Designing a minibinder against a Streptomyces JetD domain protein

The target is the Wadjet anti-phage system protein JetD domain-containing protein from Streptomyces, possibly a single domain of it.

Target sequence: MHNLLKAAPGPIGYIAFGSGRAFEASVENIADLPGIHRIVYYGDLDAEGIAIPARASINGVQHGLPPIEPATGLYRLLLAREPNAGDIIANDRAHSLTAWLPEELRQAAHVLLTKGQRIAQEATNRNELSVDPNWRW

Starting binder sequence: MNLEDENLILLPNAADAIKNMSPEEKRQFALDMLRLFVRGNGGDPDKYDYKIEPPREIDGILLEAVEIRKKQ

All structures and binding outcomes here are computational predictions, and none has been measured.

1. I18S gives a predicted loss against the starting design. I18, in the binder's first helix, rests against target F17, and with serine the binder can no longer be placed reliably. A small polar side chain is probably a poor cover for that aromatic ring.

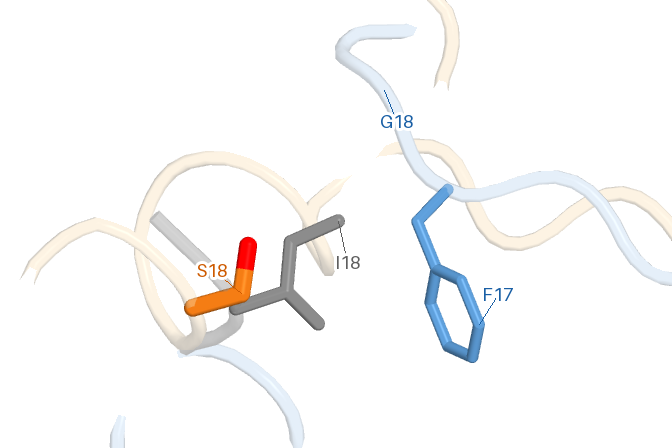
I18S near target F17 and G18, with the old side chain in gray, the new one in orange and target residues in blue. Throughout, dashed lines are the polar contacts of just the one model drawn; the text goes by what most predictions agree on, which may be fewer bonds.

2. With E4T, predicted binding is essentially unchanged. Binder E4 lies in the N-terminal loop and only grazes target P11, while threonine brushes G10 and P11. Neither appears to contribute much, and the starting design stays.

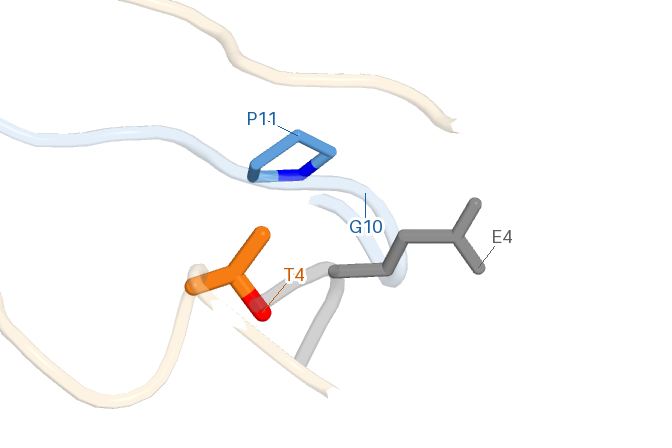
E4T near target G10 and P11, with the old binder laid onto the new pose.

3. L34F brings a predicted loss. Leucine at this position in the binder's second helix sits against target I15, whereas the mutant has no dependable placement. Both side chains are hydrophobic, so the likely trouble is the size and rigidity of the ring.

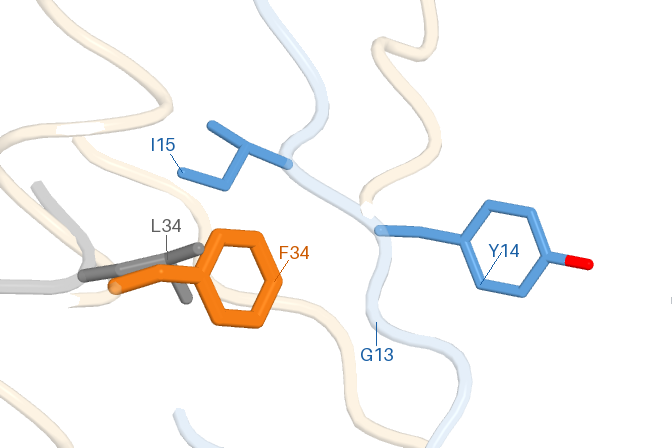
L34F with target G13, Y14 and I15.

4. For M33I+P45K+E53K, the result is a large predicted loss. Binder M33 reaches from the second helix to target F17, Y42 and W135; of the two loop residues, P45 makes no lasting contact and E53 only skims target L4. The mutant's placement is uncertain. Replacing flexible methionine with branched isoleucine is the natural suspect, but the three mutations cannot be separated.

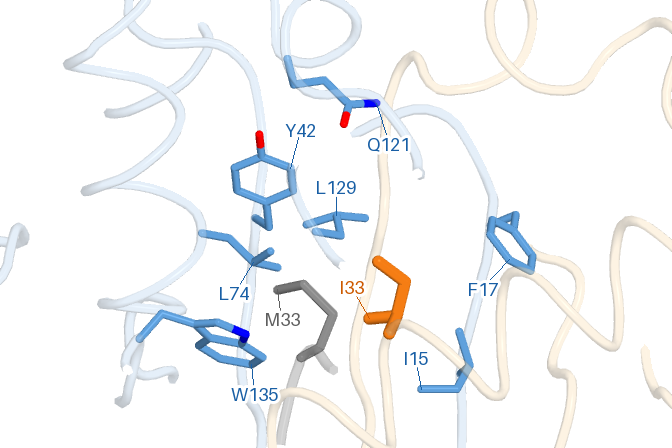
M33I among target I15, F17, Y42, L74, Q121, L129 and W135.

5. M1E makes no appreciable predicted difference. The binder's first residue lightly touches target R38, and glutamate forms no stable contact despite that nearby positive charge. Elsewhere, binder E67 picks up target I12, while binder F37 and R69 lose contacts. The mutation is not kept.

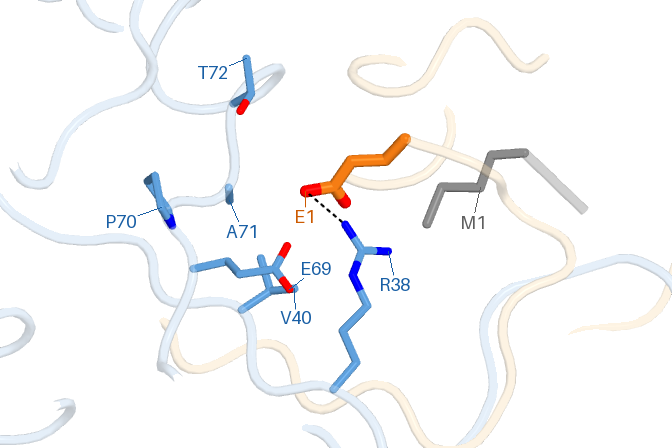
M1E with target R38, V40 and E69 through T72, the old binder laid onto the new pose.

6. E4K is also neutral in the prediction. Lysine skims target P11 just as glutamate does, and binder R69 lets go of target P9 and P11 at no evident cost. With negative, uncharged and positive side chains faring alike, position 4 seems peripheral. The starting design stands.

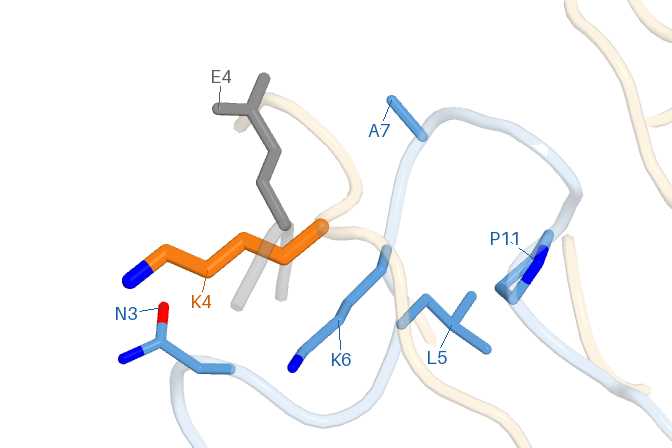
E4K with target N3, L5, K6, A7 and P11.

7. I18V+F29Y+D32G produces a predicted gain and becomes the best design so far. Binder V18 keeps the nonpolar contact with target F17. In the second helix, Y29 also holds F17 but trades target W135 for L129, and position 32 moves from grazing W135 to grazing L129. Binder L36 gains target T124, while L34, F37 and L62 lose contacts. The helix may be settling differently, though this mutant alone cannot say which mutation helps.

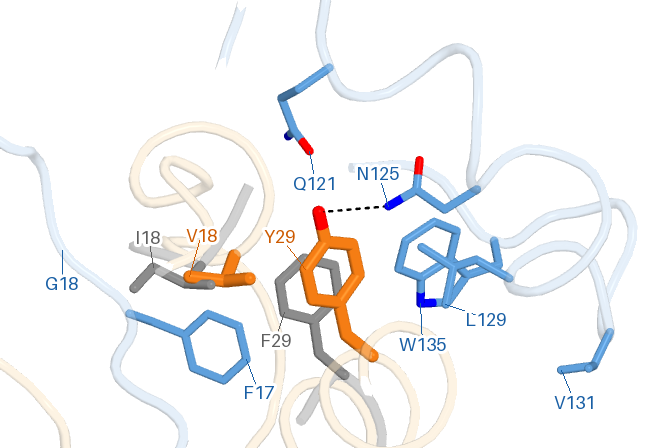
F29Y and I18V with target F17, G18, Q121, N125, L129, V131 and W135.

8. A predicted loss follows from L63R. Leucine, on the binder's fourth strand, lies against target Y14, A16 and L33; arginine keeps Y14 and L33 but gives up A16. Binder D59 also loses its hydrogen bond to target N29 and ends up near the like-charged target D32. A charge probably suits this hydrophobic patch poorly and disturbs the neighboring loop.

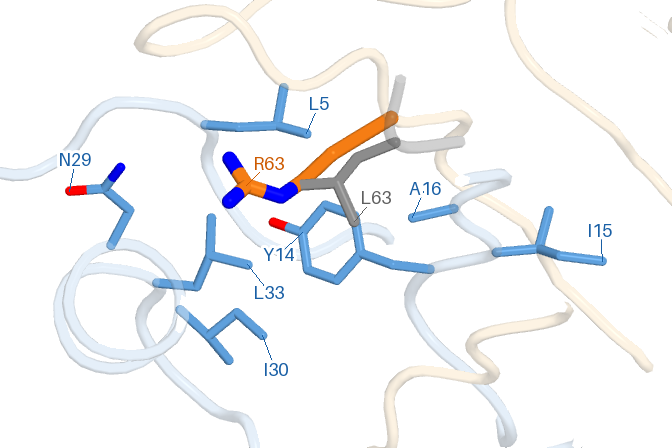
L63R with target L5, Y14, I15, A16, N29, I30 and L33.

9. I9D+Y29F+L36A results in a large predicted loss. Beforehand, I9 on the binder's first strand nestles against target Y14, I36 and I39, and its backbone hydrogen-bonds to R38 and V40. Binder Y29 meets target F17 and L129, and L36 meets T124, N125 and E128. The mutant cannot be positioned with any certainty. Both the strand and the helix are altered, so no single mutation can be blamed from this result.

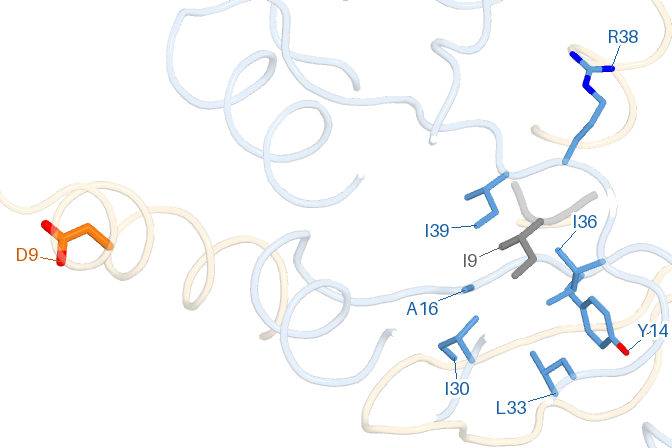
I9D laid onto the earlier design's pose, with target Y14, A16, I30, L33, I36, R38 and I39.

10. Y29F by itself gives a predicted loss. Phenylalanine touches the same target residues, F17 and L129, but the binder shifts and its G40 backbone loses a hydrogen bond to target R76. This reversal supports a role for tyrosine in the gain of mutant 7, although the contacts at position 29 do not explain why the hydroxyl matters.

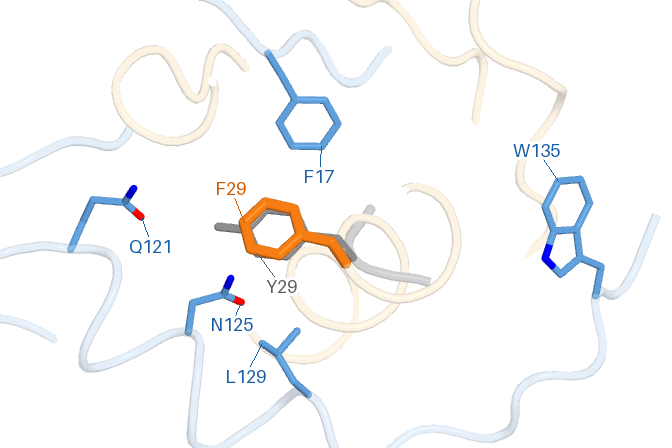
Y29F with target F17, Q121, N125, L129 and W135.

11. I9D alone likewise yields a predicted loss. Aspartate retains neither the isoleucine's hydrophobic contacts nor its backbone bonds to target R38 and V40. The binder moves, bringing its Y29 and M33 against target H2. Burying a carboxylate among Y14, I36 and I39 of the target is presumably too costly. Neither this mutation nor Y29F alone is as damaging as the combination in mutant 9.

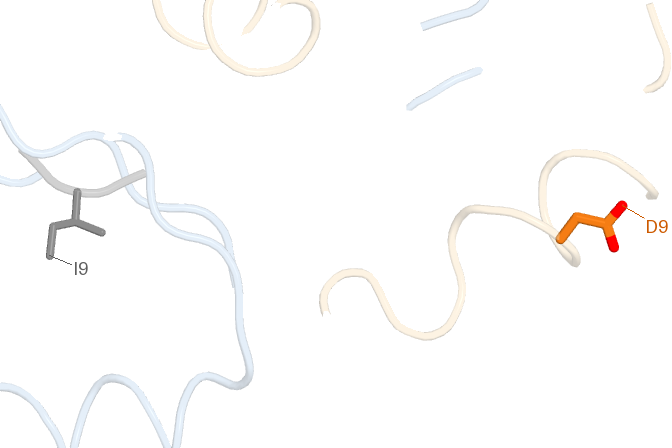
I9D with the old binder laid onto the new pose, where no target residue is close enough to be drawn.

12. N13W comes out as a predicted loss. Binder N13 ends the first strand with a backbone hydrogen bond to target Y42. Tryptophan instead leans on target F17 and G18 and bonds to the G18 backbone, while binder A15 loses its contact with G18. The added surface apparently does not make up for the lost pairing with Y42.

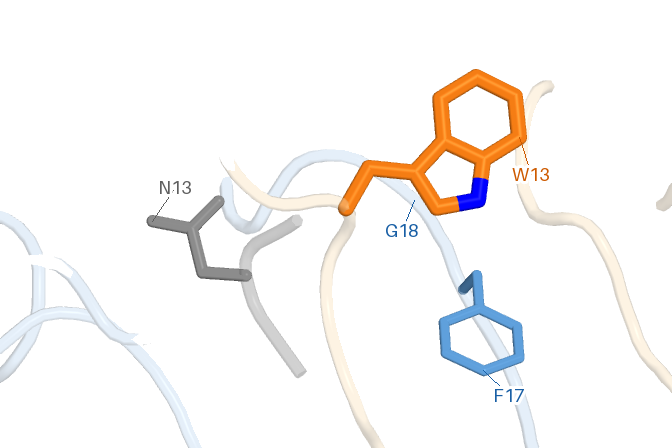
N13W beside target F17 and G18, with the old binder laid onto the new pose.

13. P12V delivers a large predicted gain and is carried forward. Valine keeps the proline's contacts with target I15 and F17 and adds backbone hydrogen bonds to A16 and G18. The binder shifts, and its L8 gains a backbone bond to target P11 and a contact with I12. Proline has no amide hydrogen to donate, so replacing it with a residue that favors strands probably lets the pairing extend.

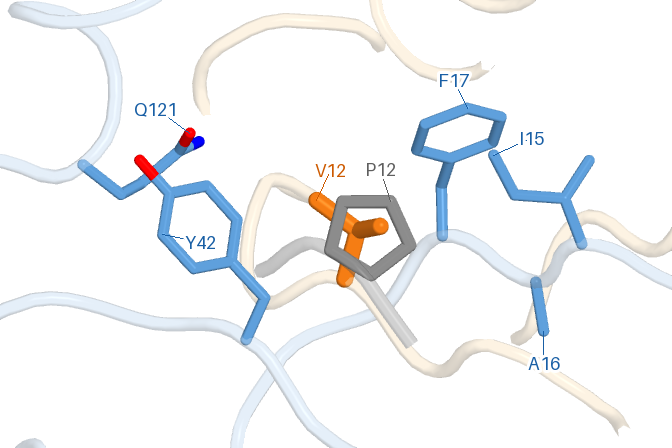
P12V with target I15, A16, F17, Y42 and Q121.

14. With E64M there is a predicted gain, and this mutant becomes the best design so far. On the binder's fourth strand, methionine preserves the backbone bond to target I15 and adds a side-chain contact with F17. Binder L34 regains target I15, though M33 leaves F17 and Y29 loses a hydrogen bond to target Q121. A flexible nonpolar chain likely suits the F17 ring better than a carboxylate does.

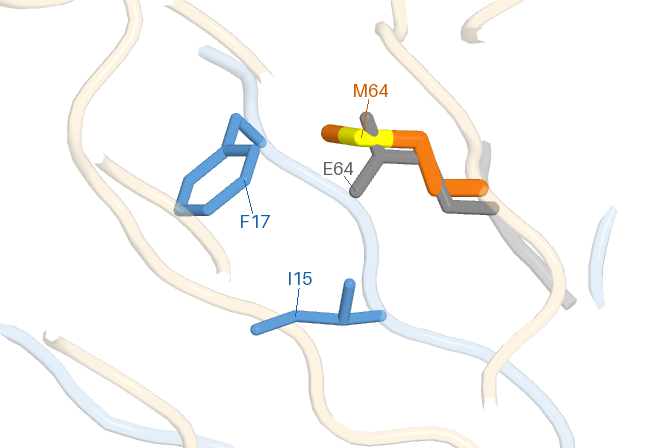
E64M beside target I15 and F17.

15. F37I+E67F+I68W registers a predicted loss. Binder I37 keeps target L74 but lacks the phenylalanine's contact with I12. On the fourth strand, F67 reaches target L5 where glutamate only brushed I12, and W68 merely grazes I12 where isoleucine sat firmly against it. Poorer coverage of target I12 is a plausible cause, but no mutation is isolated.

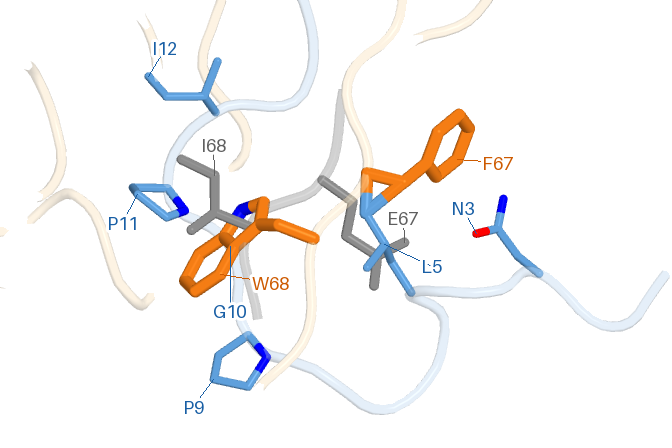
E67F and I68W with target N3, L5, P9, G10, P11 and I12.

16. L10V+F37N+M64K leads to a large predicted loss. Binder V10 keeps its backbone bonds and its contacts with target I15 and V40, but no longer reaches L74. Binder N37 holds L74 and loses I12, while K64 keeps its backbone bond to I15 and loses F17. Each mutation removes a hydrophobic contact, which probably outweighs the new polar ones made by binder N41 and D59, but their individual shares are unknown.

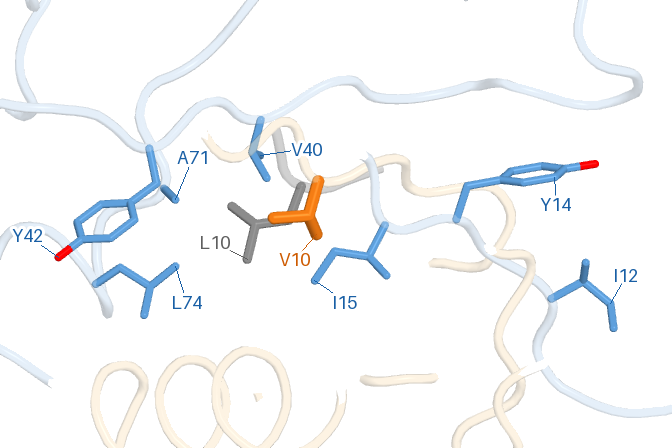
L10V with target I12, Y14, I15, V40, Y42, A71 and L74.

The best design overall is mutant 14, which carries P12V+I18V+F29Y+D32G+E64M. It shows a large predicted gain over the start, and its interface is modelled with confidence.

Final binder sequence: MNLEDENLILLVNAADAVKNMSPEEKRQYALGMLRLFVRGNGGDPDKYDYKIEPPREIDGILLMAVEIRKKQ

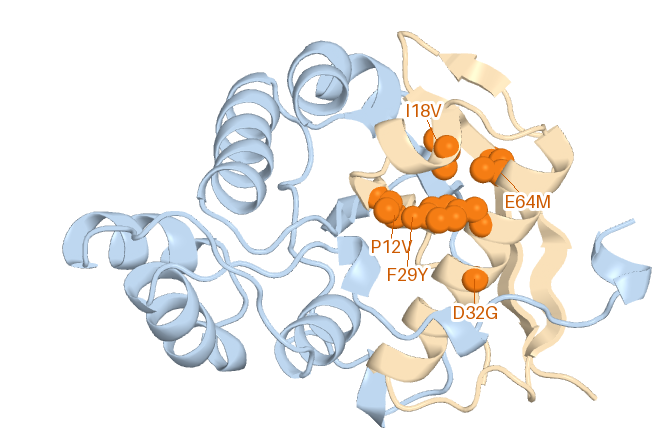
The final complex, with the target in pale blue, the binder in pale orange and side chains that differ from the start as orange spheres.

Above all, the predictions favor strand pairing backed by hydrophobic side chains. Binder residues 7 to 15 make backbone bonds with target G13 to G18 on one side and H37 to Y42 on the other, while binder L62, M64 and V66 pair with target F17, I15 and G13. The first strand does best with isoleucine at 9, valine rather than proline at 12, and asparagine rather than tryptophan at 13.

Around target F17, the predictions favor a modest aliphatic side chain at binder position 18, tyrosine at 29 and methionine at 64. Leucine suits position 34 against target I15, and position 63 against Y14 and L33. Binder L10, M33, L36, F37 and I68 also look worth keeping, though they are changed only in combinations. Positions 1 and 4 tolerate the substitutions tried. The changes to avoid, by these predictions, are a charge at 9 or 63, a small polar residue at 18, and a bulky ring at 13 or 34.